# Reshaping a nanobody's interface with ribosomal protein bS6

The target was small ribosomal subunit protein bS6: MDRFYEVMFIVRPDLAEEEVDKIIASLEQTVTNGGGTIRSTEKMGRRKLAYLVRKFSEGNYILLTVDADGPLVAELERRLRVTEQVIKFITVRMDEEEKRLNKIKAIRASRTKVSDQPAAVEAAEAPAAPAAQEESAPASA

The starting nanobody (VHH) was: QLQLVESGGGLVQAGGSMRLSCAASRNSDFLFMGWHRQAPGKQRELVAKIYNKGAYYADSVKGRFTISRDNTKNTVYLQMNSLKVEDTAVYYCAALDSGFFQYYWGQGTQVTVSS

The predicted pose of the binder on its target:
Amino acid sequence: MDRFYEVMFIVRPDLAEEEVDKIIASLEQTVTNGGGTIRSTEKMGRRKLAYLVRKFSEGNYILLTVDADGPLVAELERRLRVTEQVIKFITVRMDEEEKRLNKIKAIRASRTKVSDQPAAVEAAEAPAAPAAQEESAPASA
Amino acid sequence: QLQLVESGGGLVQAGGSMRLSCAASRNSDFLFMGWHRQAPGKQRELVAKIYNKGAYYADSVKGRFTISRDNTKNTVYLQMNSLKVEDTAVYYCAALDSGFFQYYWGQGTQVTVSS
């Protein structure tokens, strides 16, 4: 497996710590049940939003760093999307995607795939992080 | 309105060192800041990313590059040692603003490593 991702999400600020922990545990279980691995979980604290998100001006930020393939991440995103207490999320690829993409570029010169079709409106994040990388995240998080 | 401005790029001989800087145009609470690069004819790749409690490095730069962030949290640095010709690329600063929960990119700075 040469893919790992950062999954960052914001939960409502009015949740009890136990509720936040349950949400985190449920997402972690989704990863492990799908054959992935949790590299780290970090509660990044309560932070102000620049604008209201679902009537909230702040939220609790959570970072989940996982080893997972594309289908598992898609399932995780779907789970986040339907979790009422999660008000926003973003997913960033952290693996050595550049090496894989160089091989795929040679293949794609023949136009064999659905080319550059941005089907996912929800996942229109800029951080295509194609380089697969082992992370030196702190263990204490 | 938020802009990231890179500096420190240029020409350097293989085996040399260089430090890139990226400053944000406004005070902001960044969840993380990082560096990406794009070599001619290649896709942009993540080089390094720094969080509150750690850093991430691409395999190709581990042990040679060090990402750091000053106490203001609005400037990130990339110390590049033992540079190789394959490190030649345009280096882009990136940051995720916690308030807007949005990624921002700099315009890039050229790094050229000659043998």

The site lay mainly on the target's β-strands, where hydrophobic M8, I10, M44, Y61 and I90 sat alongside charged E6 and R47, with A50 and Y51 in a neighboring loop. All structures and binding outcomes described here were computed, and none was measured.

Numbering runs sequentially along each chain and follows no antibody scheme. Residues belong to the nanobody unless assigned to the target. Each variant was built on the template, the best design up to that point.

## The CDR loops across the sheet

The first variant combined F32I+N52V+Y103W. In CDR1, F32 had rested on target M8; in CDR2, N52 had grazed target R47; and in CDR3, Y103 had lain against target V92. Predicted binding improved, and this became the template.

In a shifted pose, I32 still met target M8, while W103 reached target P130. V52 made a backbone hydrogen bond to target E42 and leaned on target M44, a plausible hydrophobic gain, though no single change could be credited.

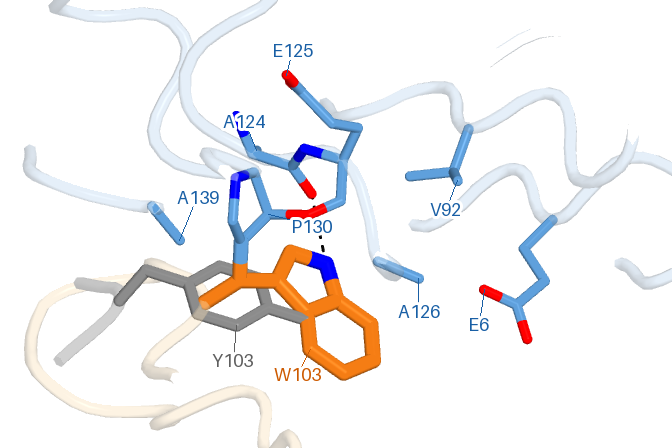
Y103W is shown with the old side chain gray, the new one orange, and target residues including V92 and P130 blue. Here and below, any dashes link polar atoms that lie close in one sampled model; the text counts only contacts that most of the models share.

F100Y+W103Y altered two CDR3 rings, which had touched target A50 and Y51 and target P130, respectively. The modelled interface improved greatly, and both changes were carried forward.

Y100 kept the same partners, while the restored Y103 returned to target V92 and now hydrogen-bonded to target E6. A hydroxyl suits a carboxylate, and this bond may have helped outweigh the loss of contact by L31 and I32 with target M8 as the pose shifted.

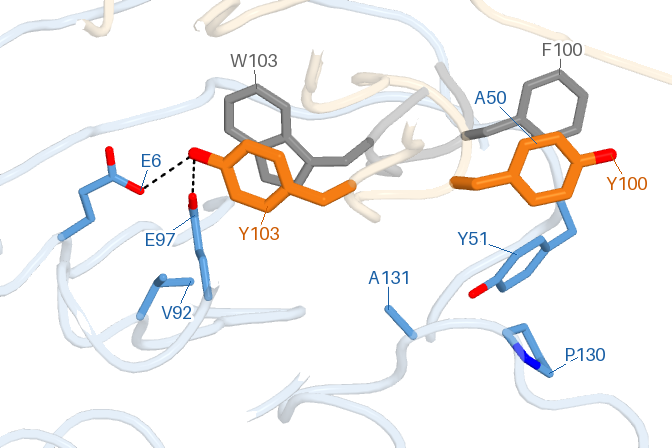
F100Y+W103Y appears with target E6, A50, Y51, V92 and P130.

Next came F30Y+S98A+Y103E. F30 had lacked a steady partner, S98 had touched target R47 and Y61 with a backbone hydrogen bond to the latter, and Y103 had engaged target E6 and V92. Predicted binding was sharply reduced, and the nanobody could not be placed reliably. Repulsion between E103 and target E6 was one likely cause.

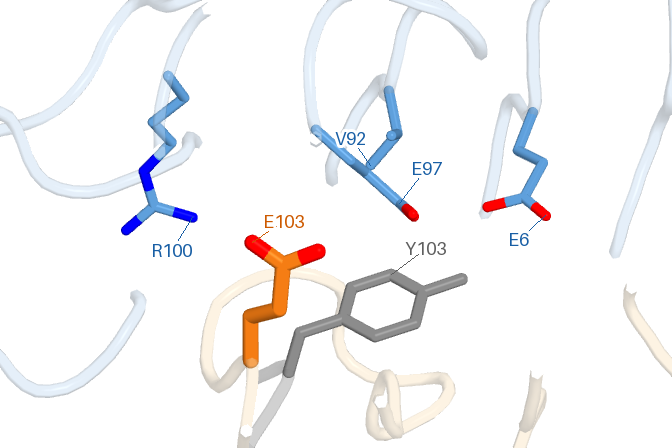
Y103E is laid onto the template's pose near target E6, V92 and E97.

## CDR2 and its neighbors around target E6 and F4

K49R+Y56E changed a lysine that had formed a salt bridge with target E6 and a tyrosine that had rested against target F4. The modelled interface deteriorated badly.

R49 preserved the salt bridge, but E56 only brushed target F4, and in the shifted pose nanobody Y51 lost its contacts with target E6 and L63. Glutamate was probably a poor partner for an aromatic ring, and the bulkier arginine may have displaced its neighbors.

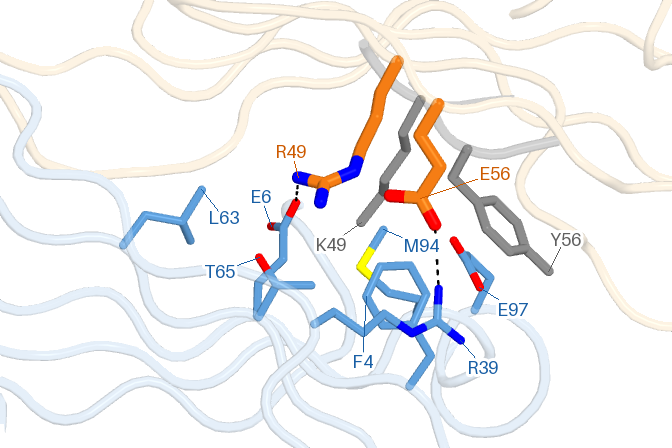
K49R+Y56E is shown with target F4, E6 and L63.

In L31K+I32N+Y51K, the outgoing leucine had covered target M44, R47 and Y61, and the isoleucine had skimmed target E6 and M8. The tyrosine had hydrogen-bonded to target E6 and touched target L63. A large reduction in predicted binding followed, with no dependable pose. Polar side chains probably suited this largely hydrophobic patch poorly, and K31 may have been repelled by target R47.

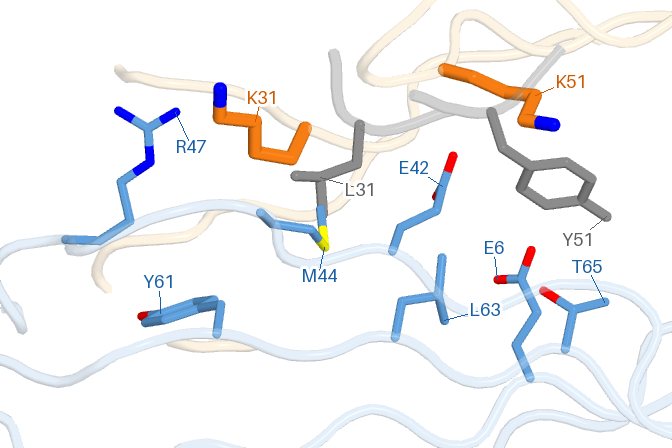
L31K+Y51K appears among target E6, M44, R47, Y61 and L63.

K53H+Y56Q+Y103H spanned CDR2 and CDR3. K53 had made a backbone hydrogen bond to target E42, Y56 had met target F4, and Y103 had contacted target E6 and V92. Predicted binding was much reduced, and the nanobody's placement became uncertain. Removing both tyrosines plausibly cost too much packing.

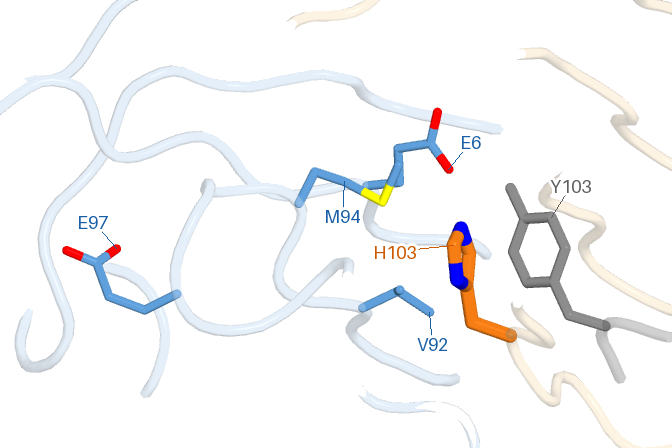
Y103H is drawn beside target E6, V92 and M94.

## CDR1 and CDR3 between target M8 and the A50 loop

L96E+Q102W replaced a CDR3 leucine that had sat on target M8 and a glutamine with no consistent contact. The modelled interface deteriorated severely, leaving no trustworthy pose. Burying a charge against methionine was a likely penalty, although the tryptophan may also have interfered.

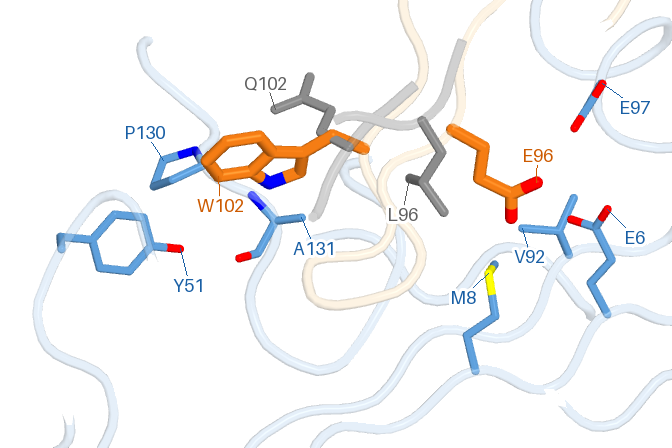
L96E+Q102W is overlaid on the template's pose with target E6, M8 and V92.

F30Y+G99L changed a phenylalanine without a steady partner and a glycine whose backbone had hydrogen-bonded to that of target A50. Predicted binding was greatly reduced, and no clear pose emerged. Glycine allows backbone shapes that leucine disfavors, so CDR3 may have been strained, but F30Y could not be ruled out.

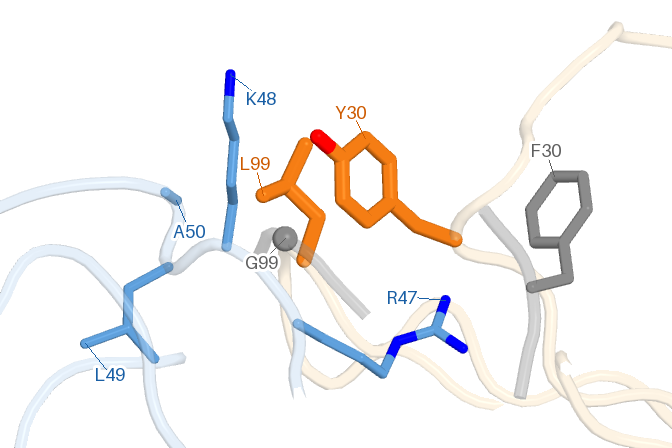
F30Y+G99L is shown near target R47, K48, L49 and A50.

With I32L+Y100M, the old residues had lightly touched target E6 and M8 and lain against target A50 and Y51, respectively. The modelled interface deteriorated. L32 settled on target M8 and M100 kept both loop partners, so the contacts did not explain the decline. A flat ring may simply have fitted target Y51 better than flexible methionine.

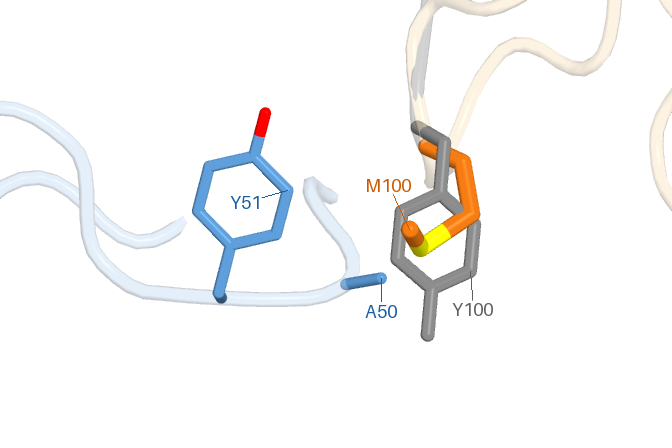
Y100M appears with target A50 and Y51, the template laid onto the new pose.

L31P+S98A followed. L31 had spanned target M44, R47 and Y61, while S98 had touched the last two. Predicted binding improved, making this variant the new template.

After a shift in pose, P31 touched only target R47, A98 retained the packing and backbone hydrogen bond with target Y61, and V52 gained contact with target M44. Proline may have steadied CDR1, and the serine hydroxyl appeared dispensable. S98A had fared very differently alongside F30Y+Y103E, showing how hard it is to judge one change within a group.

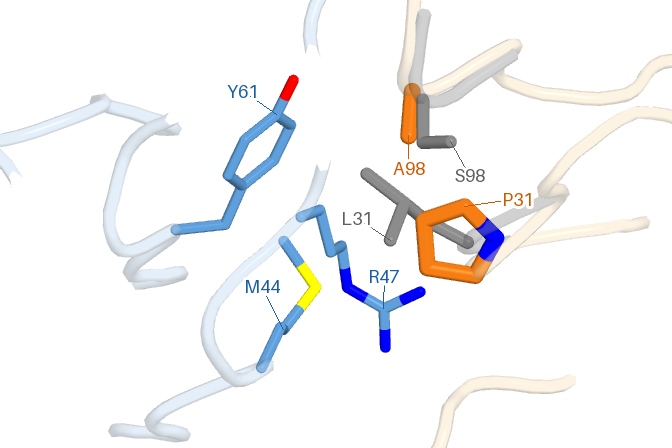
L31P+S98A is shown with target M44, R47 and Y61, the previous template laid onto the new pose.

P31S+A58R+G99W replaced the proline on target R47, a CDR2 alanine with no steady contact, and the glycine bonded to target A50. The modelled interface deteriorated markedly.

W99 kept the backbone bond, but neither S31 nor R58 found a lasting partner. The pose shifted, breaking the D29 salt bridge to target R47 and parting V52 from target M44 and Y100 from target Y51. New contacts with target F4, R47 and L63 did not compensate. Losing both proline and glycine may have reshaped the loops.

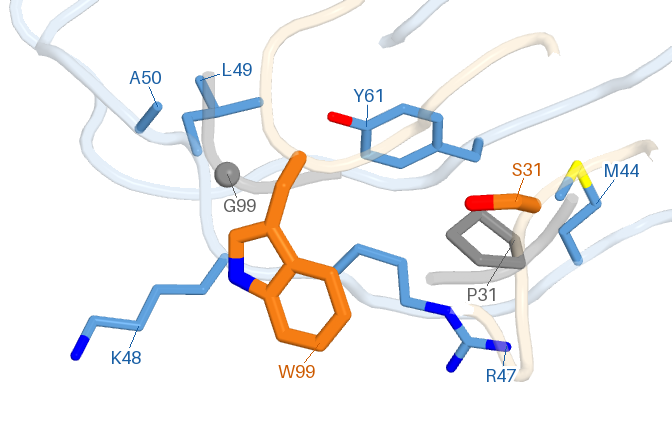
P31S+G99W is drawn with target R47, A50 and Y61.

## The CDR3 aromatics

In A98I+F101Y, the alanine had been bonded through the backbone to target Y61, and the phenylalanine had nestled among target M8, F9, I10, Y61, K88, F89 and I90. Predicted binding was reduced.

The nanobody adopted a different pose, with I98 against target M8, M44, R47 and Y61, and Y101 hydrogen-bonded to target E6 and E97. The added hydroxyl may have been unwelcome in the mostly nonpolar pocket, or isoleucine may have crowded the ring out.

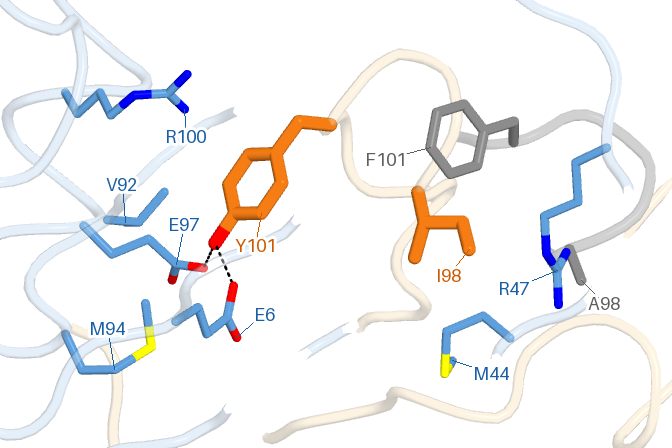
A98I+F101Y appears with target E6, M44, R47 and E97, the template laid onto the new pose.

Y100S+Y103M exchanged the tyrosine on target A50 and Y51 and the one on target E6 and V92. The result was a steep reduction in predicted binding, with no reliable placement. Serine probably offered too little surface, and methionine could not donate the hydrogen bond to target E6.

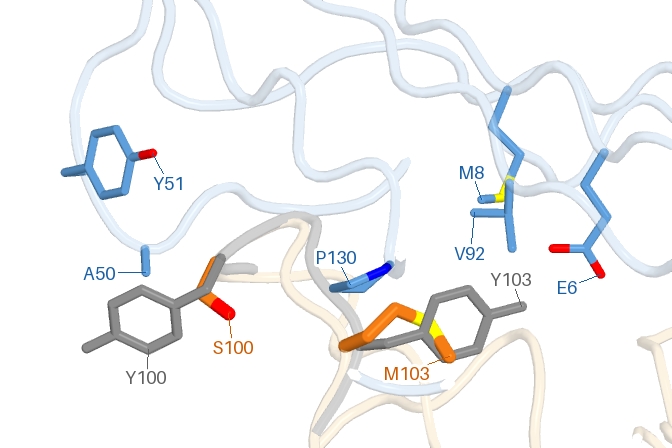
Y100S+Y103M is laid onto the template's pose beside target E6, A50, Y51 and V92.

## The surface around target E42, M44 and L63

K53R+A55T+Q102E involved only one steady contact, the backbone hydrogen bond from K53 to target E42. Predicted binding was essentially unchanged, and the template was retained. Despite a shift in pose, R53 kept that bond and rested against target E42, while T55 and E102 stayed unengaged. These side chains probably contributed little.

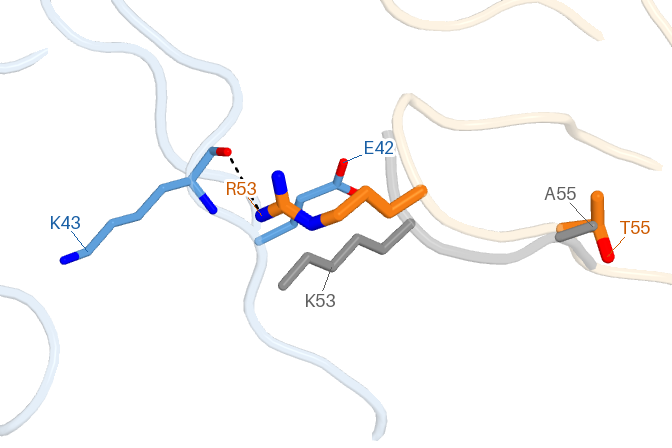
K53R+A55T is shown next to target E42 and K43.

P31L+Y51L replaced the proline on target R47 and the CDR2 tyrosine that had engaged target E6 and L63. The modelled interface deteriorated.

L31 reached target M8, M44, R47 and Y61, but L51 scarcely met target E42 and L63. As the pose shifted, I32 lost its packing against target M44, and K49 against target E6 and M94. Broader contact at position 31 apparently could not offset the disruption around target E6.

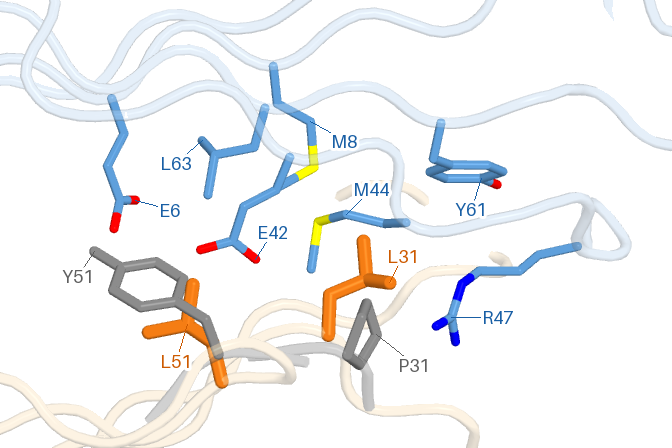
P31L+Y51L appears among target E6, M44, R47 and L63.

I32Y+G99Y put tyrosines where isoleucine had touched target M8 and M44 and glycine had bonded to target A50. Predicted binding was strongly reduced.

Y32 added a hydrogen bond to target E6, and Y99 kept the backbone bond while lying along target K48, L49 and A50. In the shifted pose, however, Y103 lost its bond to target E6 and V52 left target M44. The larger rings seemed to gain contacts at the expense of more useful ones.

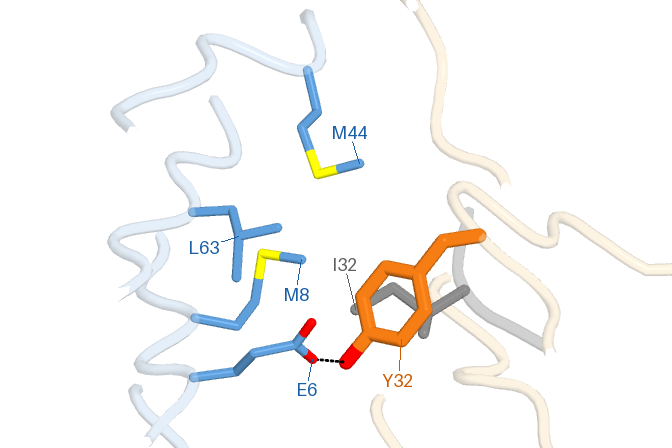
I32Y is drawn with target E6, M8, M44 and L63.

## The whole interface

The best design carried L31P+F32I+N52V+S98A+F100Y, with a confidently modelled interface and predicted binding greatly improved over the start. Its sequence was: QLQLVESGGGLVQAGGSMRLSCAASRNSDFPIMGWHRQAPGKQRELVAKIYVKGAYYADSVKGRFTISRDNTKNTVYLQMNSLKVEDTAVYYCAALDAGYFQYYWGQGTQVTVSS

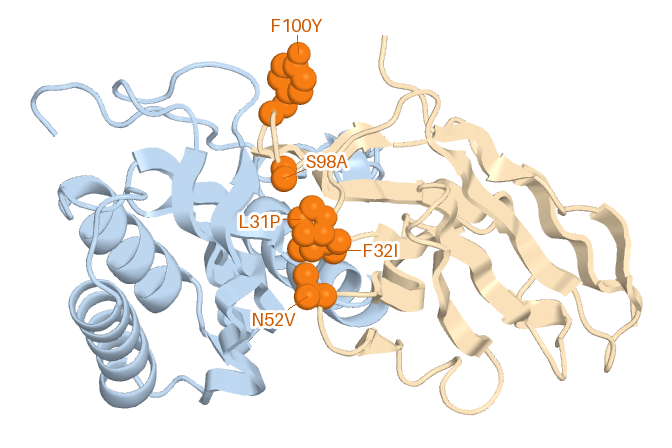
The final complex shows the target in pale blue and the nanobody in pale orange, with side chains that differ from the start as orange spheres.

The predictions favored an aromatic CDR3: phenylalanine at 101 in the pocket around target M8, I10 and I90, a ring at 100 against target A50 and Y51, and tyrosine at 103 bonded to target E6. Small residues at 98 and 99 suited the backbone bonds to target Y61 and A50. Aliphatic side chains at 32, 52 and 96 covered target M8 and M44, while P31 and acidic D29 met target R47. In CDR2, the preferred arrangement paired K49 and Y51 with target E6, and aromatic Y56 with target F4.

The predictions disfavored variants that put charge on the hydrophobic patch, brought an acid near target E6, stripped the contacting tyrosines of their rings, or enlarged G99. Because changes always came in groups, these preferences remained inferences, but extra contacts repeatedly failed to help when they displaced established ones.